Q: The target is a WYL domain-containing protein from an unclassified Bacillus, possibly a single domain of it: MNSTLLRSLKEDSLLEIIYLSEKGQVSQRRIQVLDLTEEYVRAYCFLRKTNRTFKISNILSCRISSQRYKYSG
The starting binder is an antibody Fv: VH: EVQLVESGGALVQPGRSLRLSCAASGFTDSRDIMHWVRQAPGKGLEWVSGIDESIEWIGYADSVKGRFTISRDNAKNSLYLQVNSLRAEDTALYYCVKTSVEISESSLTYQLEVYWGQGTLVTVSS VL: DIVMTQFPLSLPVTPGEPASISCRSSQSYVGDDDVSTVDWYLQKPGQSPQLLIYLLSSRASGVPDRFSGSGSGTDFTLKISRVEAEDVGVYYCMQDQGEWTFGQGTRLEIK

Here is the predicted structure of the unmutated complex.
């Protein structure tokens, strides 16, 4: 998990994640990692079109994607 | 040594325009996000604009949207802010800010770094 | 729009004593699909701001362990276990949603 997040940050690669919210909801997200700690990752979330903070322990799966998106904020 | 040096601030009349510049030096090729943050005399910090070219993102505070334009020239390691239709409330010290994350693959460690310049003063007075 | 409100606005402290600064956001993202965090900055007299704490509780490079951050929901706290003379300045909380929203600042002074 952490090595994939670090690789995404270093390579500017998009990630596809399956995330479990604090309320037990499961969602798929496409994100661009901005920074991280042992516990949290701060990322731009393409679904929400804003920066979000995810708890790493709640990321159920994580994959590098080659596809990049354009957006305006 | 990492440095951010702002320039272009001046005393101007309302309705005029200025171009603020920020020259960056001493940085590696790590991914970064750059921002302008301003501080009116004796007041707190106010975010103005940001740019992250890796995801083609540009943002503006509502107070400056439509009047200010942020841009970046990577060949010159420079950040710009075109400030048009200046108002008295735009009077402030304008900081250039750069965020980056340094990663060591051998130890799987990382460190967020946030660098601030000294600021360039814009005074808007009739 | 998010508003970040700090309390107290002015904090006189005796050297060696603890200090605590509160920050409250007008909205919470905890009930959405992520967690809420803040970053903390210190602006010493005559200087540009410097990062103290990011992502709620992580200390920036060179920041002593007497600084700690915590919180959840809309309520966040910066604590200094023992205030030193070099800690004088204005403390800002900040929430990053692409756009940055700063609190109004807390001036810490030695009395």
């Amino acid at each position: 998990m952490n090595s994939t997040l670090l690789r995404s940050l270093k390579e500017d690669s998009l990630l596809e994640i399956i995330y479990l919210s604090e309320k037990g909801q499961v969602s798929q997200r496409r994100i661009q990692v901005l920074d991280l700690t042992e516990e949290y990752v701060r990322a731009y979330c393409f679904l929400r079109k804003t920066n979000r903070t995810f708890k790493i322990s709640n990321i159920l799966s994580c994959r590098i994607s080659s596809q990049r998106y354009k957006y305006s904020g | 040594e990492v440095q951010l040096v702002e320039s272009g601030g001046a005393l101007v009349q309302p309705g005029r325009s200025l171009r603020l510049s920020c020259a960056a030096s001493g940085f590696t090729d790590s991914r970064d996000i750059m921002h302008w943050v301003r501080q009116a005399p004796g007041k707190g910090l106010e975010w103005v604009s940001g740019i992250d070219e890796s995801i083609e993102w540009i943002g503006y505070a509502d107070s400056v949207k439509g009047r200010f334009t942020i841009s970046r020239d990577n060949a010159k390691n420079s950040l710009y802010l075109q400030v048009n239709s200046l108002r008295a409330e735009d009077t402030a010290l304008y900081y250039c800010v750069k965020t980056s994350v340094e990663i060591s693959e051998s130890s799987l460690t990382y460190q967020l770094e946030v660098y601030w310049g000294q600021g360039t003063l814009v005074t808007v007075s009739s | 729009d998010i508003v970040m409100t700090q309390f107290p606005l002015s904090l006189p402290v005796t050297p060696g004593e603890p200090a605590s600064i509160s920050c409250r956001s007008s909205q919470s993202y905890v009930g959405d699909d992520d967690v809420s965090t803040v970053d903390w900055y210190l602006q010493k007299p005559g200087q540009s701001p410097q990062l103290l704490i990011y992502l709620l509780s992580s200390r920036a490079s060179g920041v002593p362990d007497r600084f700690s951050g915590s919180g959840s929901g809309t309520d966040f706290t910066l604590k200094i276990s023992r205030v030193e003379a070099e800690d004088v300045g204005v403390y800002y909380c900040m929430q990053d949603q692409g756009e940055w929203t700063f609190g109004q600042g807390t001036r810490l002074e030695i009395k």
Where does it sit?

A: It covers the target's N-terminal helix and neighbouring strands and loops. All structures and binding effects here are computed, not measured. Numbering runs sequentially along each chain; binder residues carry VH or VL, and the others are the target's.

Q: Does the first step, VH Y110P with VL D39E, favour or disfavour binding?

A: It is predicted to disfavour binding. VH Tyr110 lies against Leu6, Leu36 and Thr37, while VL Asp39 forms a salt bridge with Arg42. The variant cannot be placed reliably, so its contacts offer no explanation.

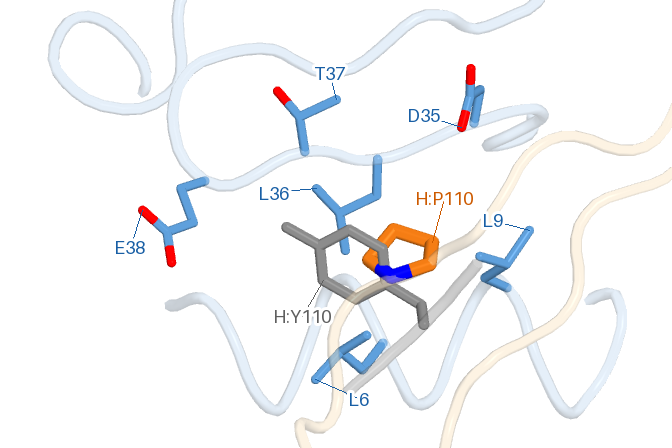
VH Y110P is shown with the old side chain gray, the new one orange, and target residues including Leu6, Leu36 and Thr37 blue. In every panel, a dashed line is a polar contact in that particular model; the discussion ignores those that don't recur across predictions.

Q: With VL D32T and S58N, does the binder hold on any differently?

A: Yes, its predicted hold weakens. VL Asp32 pairs with Arg48 and Arg52, whereas VL Ser58 only grazes Thr37. Losing the charge may matter, but the new pose is uncertain.

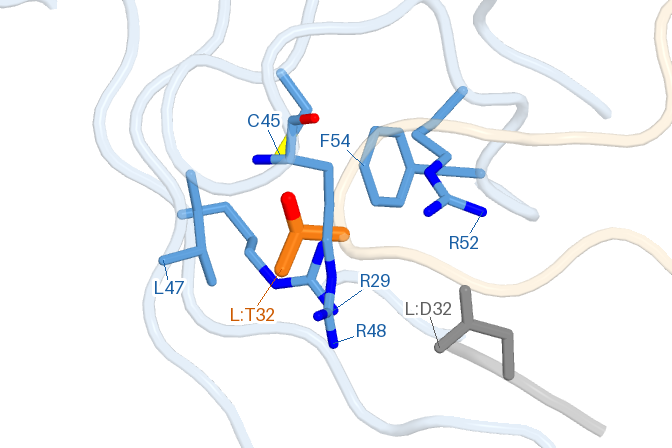
VL D32T is overlaid on the earlier pose near Arg29, Arg48 and Arg52.

Q: Is VH Y110F with VL V30I neutral?

A: No, it's predicted to be detrimental. Phenylalanine drops the tyrosine hydroxyl, and VL Val30 has no steady contact to lose. Without a dependable pose, the cause stays open.

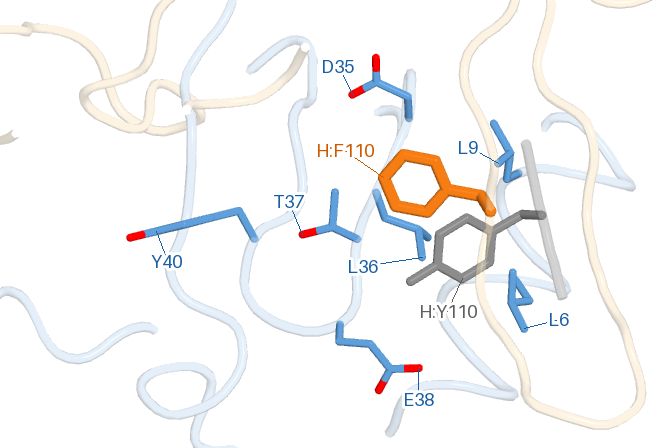
VH Y110F is overlaid on the earlier pose near Leu6, Thr37 and Glu38.

Q: With VH W57K and I103V, is binding tightened or loosened?

A: Greatly tightened, by the prediction, and this becomes the running best. VH position 57, in CDR-H2, shifts from Tyr71 to Tyr44. In CDR-H3, VH Val103 keeps Leu9 and Lys10 and adds Leu6, perhaps because a smaller hydrophobic group fits the helix better. Neither substitution can take sole credit.

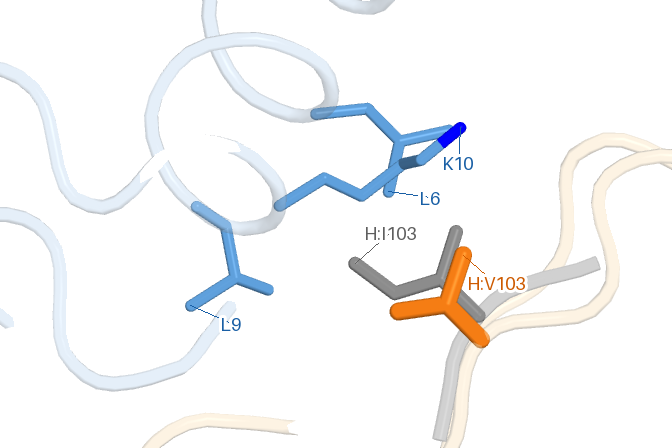
VH I103V is shown with Leu6, Leu9 and Lys10.

Q: Does VH L112F favour or disfavour binding?

A: It favours predicted binding and is carried forward. Both side chains rest against Asp35, so the broader ring may simply fill that space better.

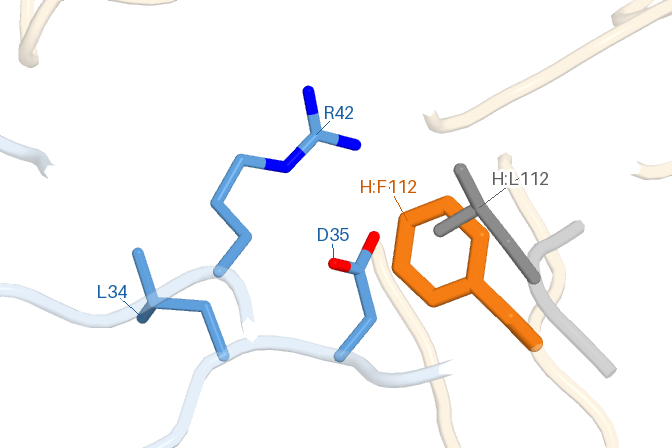
VH L112F is shown with Leu34, Asp35 and Arg42.

Q: Do VH I55V and VL V30L change the hold?

A: Yes, the modelled hold is far weaker. VH Ile55 nestles against Gln32, Tyr44 and Phe46, and valine keeps none of these. Nearby hydrogen bonds to Lys10, Asp12 and Gln32 disappear, as does VL position 30's faint contact with Arg52.

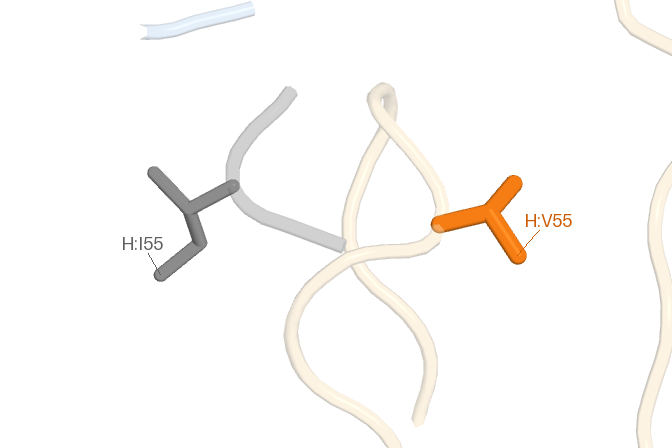
VH I55V is shown with the old binder overlaid on the new pose.

Q: Is VH I55V alone neutral?

A: No, it's predicted to be highly detrimental. The same packing and hydrogen bonds go, so this substitution suffices for the damage. Isoleucine's extra carbon probably reaches the aromatic patch and steadies the surrounding loops.

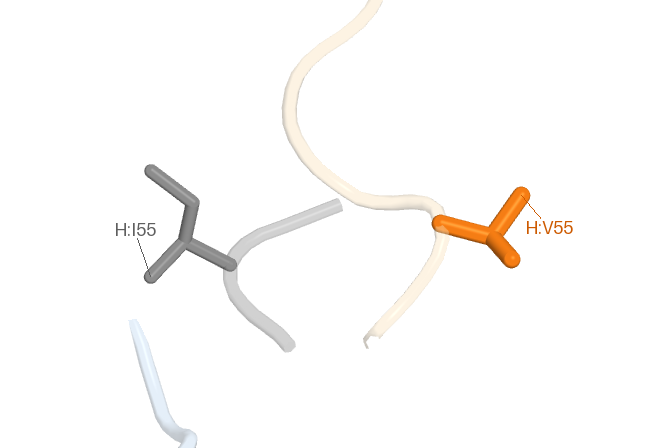
VH I55V alone is shown with the old binder overlaid on the new pose.

Q: Do VH S54A and T109L tighten or loosen binding?

A: They loosen it sharply in the model. Alanine lacks the hydroxyl for VH Ser54's hydrogen bond to Asp12, and bonds to Lys10, Gln32 and Leu36 also vanish. VH position 109 loses only a brush with Leu6, making the serine the likelier cause.

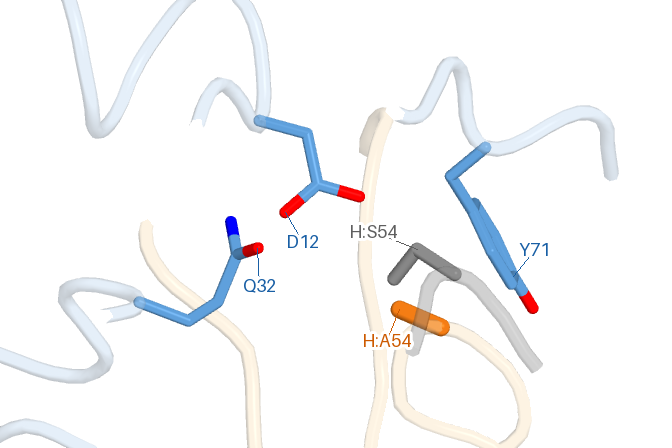
VH S54A is shown with Asp12, Gln32 and Tyr71.

Q: Do VH S30Q and R31S favour or disfavour binding?

A: They strongly disfavour predicted binding. VH Arg31 pairs with Asp12 and hydrogen-bonds to the backbone of Val33 and Leu34; the short, neutral serine does neither. VH Gln30 also loses its predecessor's bond to the Lys10 backbone.

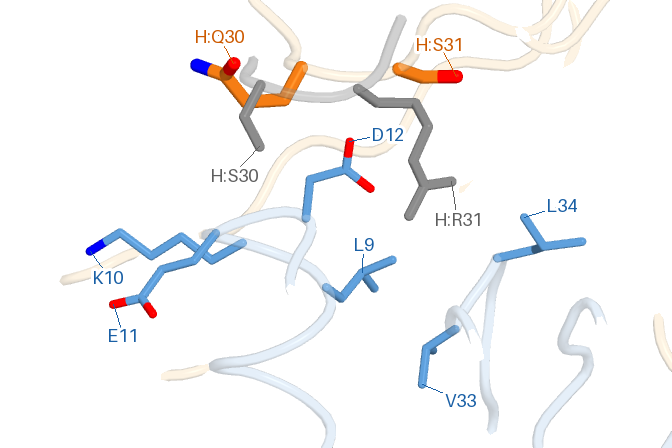
VH S30Q and R31S are shown with Lys10, Asp12, Val33 and Leu34.

Q: With VH D52R and VL Y54K, is the hold any different?

A: Yes, it is expected to weaken. VH Arg52 replaces a like-charge encounter with a salt bridge to Asp12, and VL Lys54 trades Thr37 packing for a bridge to Asp35. However, VH Arg31 loses its own bridge to Asp12, suggesting that the arginines compete.

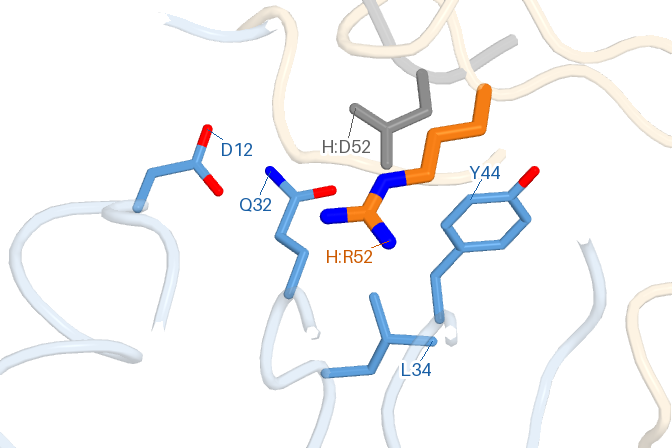
VH D52R is shown with Asp12, Gln32 and Leu34.

Q: Is VH S104Y with F112Y neutral?

A: No, it's computed to be very detrimental. VH position 104 has no steady contact either way, and VH Tyr112 still meets Asp35. Hydrogen bonds to Lys10, Asp12 and Gln32 are lost elsewhere, though the local contacts don't explain why.

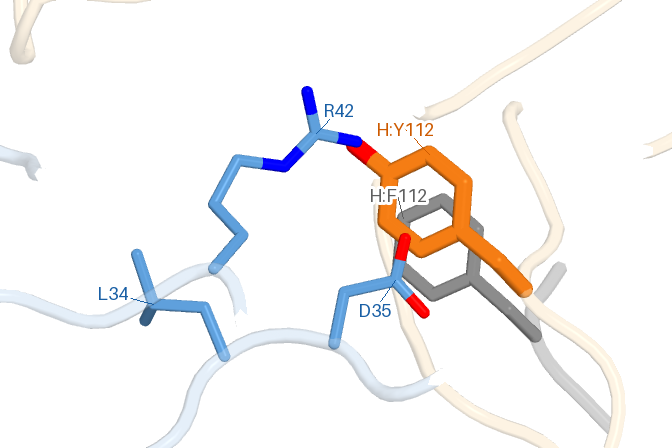
VH F112Y is shown with Leu34, Asp35 and Arg42.

Q: With VH Y110A and VL D96N, is binding tightened or loosened?

A: Tightened, by the prediction, and both join the running best. VH Ala110 gives up Leu6, Leu9 and Leu36 for Met1. VL Asn96 keeps the hydrogen bond to Asn51 but leaves Arg42. VH Arg31 and VH Val101 gain packing while some hydrogen bonds go, so the interface may be resettling, with no single clear cause.

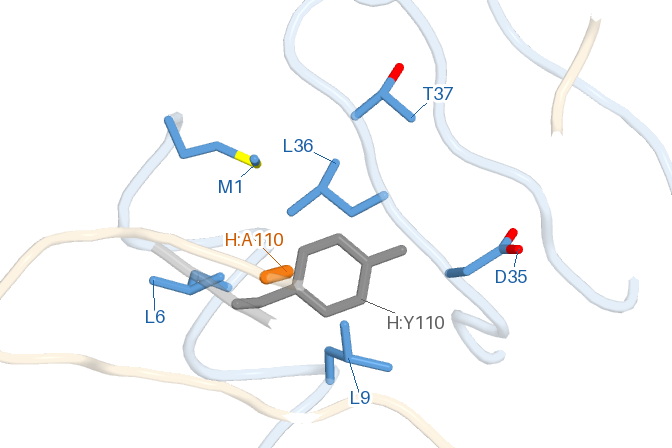
VH Y110A is shown with Met1, Leu6, Leu9 and Leu36.

Q: Do VH D29S and L108G favour or disfavour binding?

A: They heavily disfavour modelled binding. VH Leu108 presses against Leu6, which glycine hardly reaches, and VH position 29 loses a light touch on Lys10. VH Ile55 also slips off Gln32 and Tyr44. Lost hydrophobic contact and a floppier loop could both contribute.

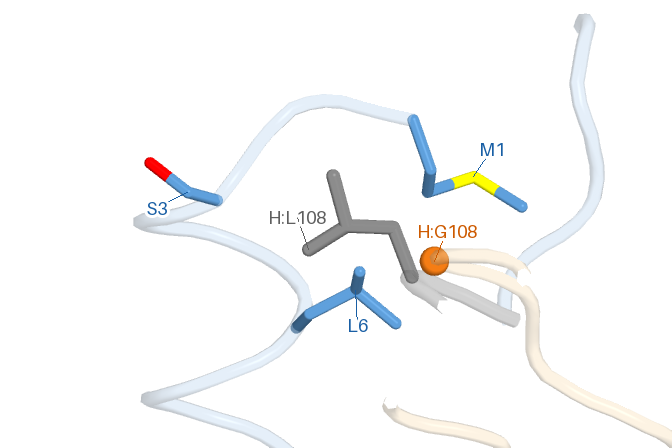
VH L108G is shown with Met1, Ser3 and Leu6.

Q: Do VH T109L and VL N96K alter the hold?

A: Yes, the predicted hold falls steeply. VL Lys96 exchanges the Asn51 hydrogen bond for a salt bridge to Asp35, but lies close to Arg42, which probably repels it. VH position 109 stays marginal, though its leucine cannot be cleared of blame.

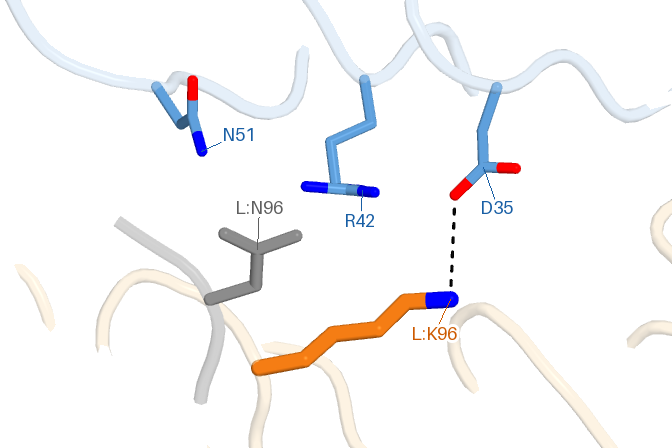
VL N96K is shown with Asp35, Arg42 and Asn51.

Q: Is VL D33Y with Q97Y neutral?

A: Yes, about neutral in the prediction, and it isn't kept. VL Tyr33 swaps salt bridges to Arg29 and Arg52 for glancing contacts, perhaps offset by a new bridge from VH Glu105 to Lys10. VL position 97 binds Thr50 and Asn51 through its backbone, which tyrosine preserves.

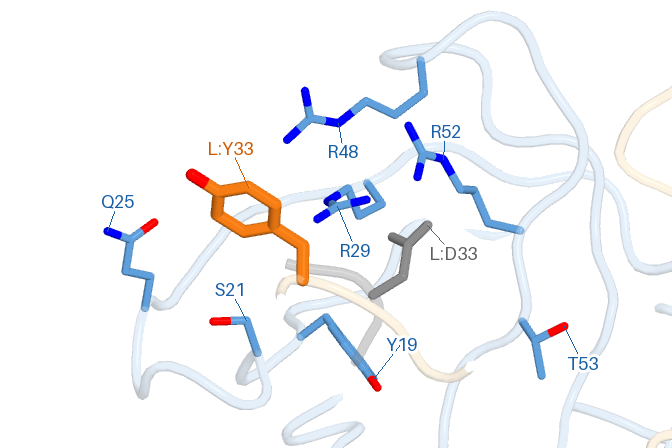
VL D33Y is shown with Tyr19, Arg29, Arg48 and Arg52.

Q: Does VL D39G tighten or loosen binding?

A: It loosens computed binding considerably. Glycine removes the salt bridge to Arg42, and VL Asn96 loses its bond to Asn51. As a lone substitution, it argues that this charge pair matters.

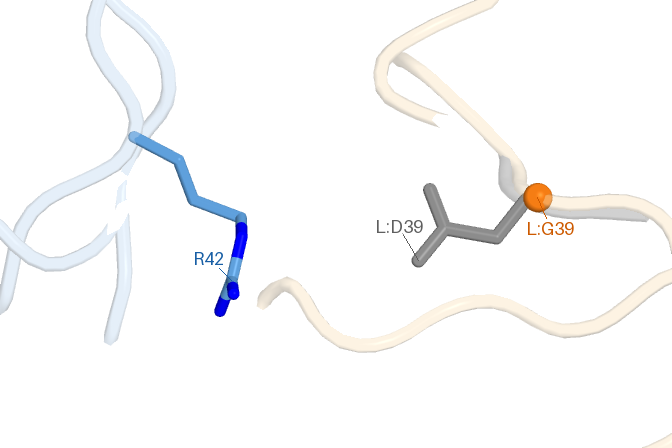
VL D39G is shown with Arg42.

Q: Does VL T37S favour or disfavour binding?

A: It is predicted to do neither, so the running best stands. Serine hydrogen-bonds to Thr53, which threonine only skims, but VH Val101 loses Asp35. The gains and losses may cancel.

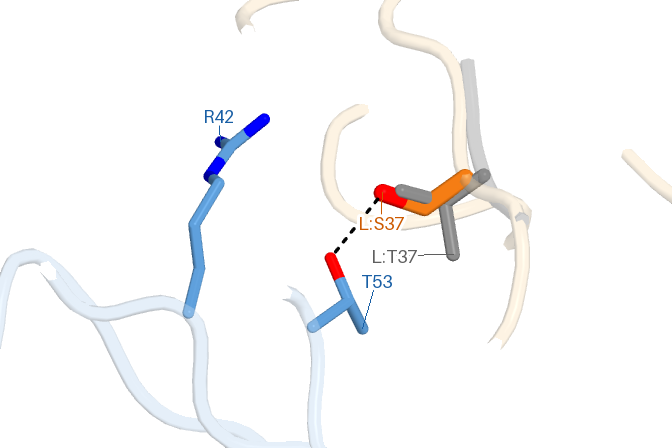
VL T37S is shown with Arg42 and Thr53.

Q: Which design is best overall?

A: It carries VH W57K, I103V, Y110A and L112F with VL D96N, and has a confidently modelled interface and far better predicted binding than the start: VH: EVQLVESGGALVQPGRSLRLSCAASGFTDSRDIMHWVRQAPGKGLEWVSGIDESIEKIGYADSVKGRFTISRDNAKNSLYLQVNSLRAEDTALYYCVKTSVEVSESSLTAQFEVYWGQGTLVTVSS VL: DIVMTQFPLSLPVTPGEPASISCRSSQSYVGDDDVSTVDWYLQKPGQSPQLLIYLLSSRASGVPDRFSGSGSGTDFTLKISRVEAEDVGVYYCMQNQGEWTFGQGTRLEIK

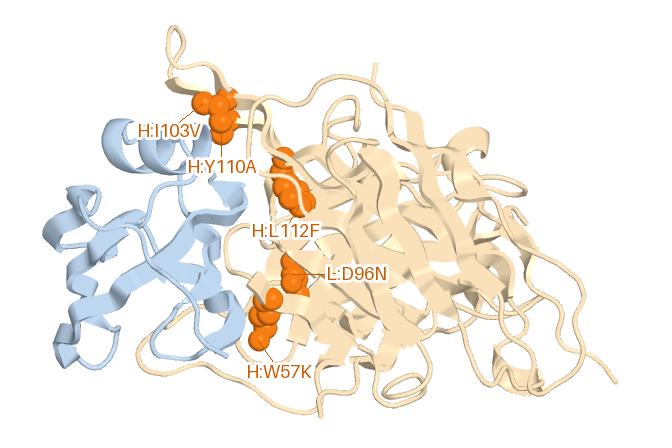
The final complex shows the target pale blue, the binder pale orange and the changed side chains as orange spheres.

Q: What does this target want from a binder?

A: The predictions favour VH Ile55 against Tyr44 and Phe46, VH Arg31 and VH Ser54 as polar partners for Asp12, and an acid at VL position 39 facing Arg42. They favour hydrophobic VH Val103 and VH Leu108 on the helix and VH Phe112 beside Asp35, along with VH Lys57, small VH Ala110 and neutral VL Asn96. The evidence is cleanest for VH positions 55 and 112 and VL position 39; the rest comes from paired substitutions. They discourage trimming those anchors, or adding positive charge beside Arg42 or VH Arg31, even when it makes a new salt bridge.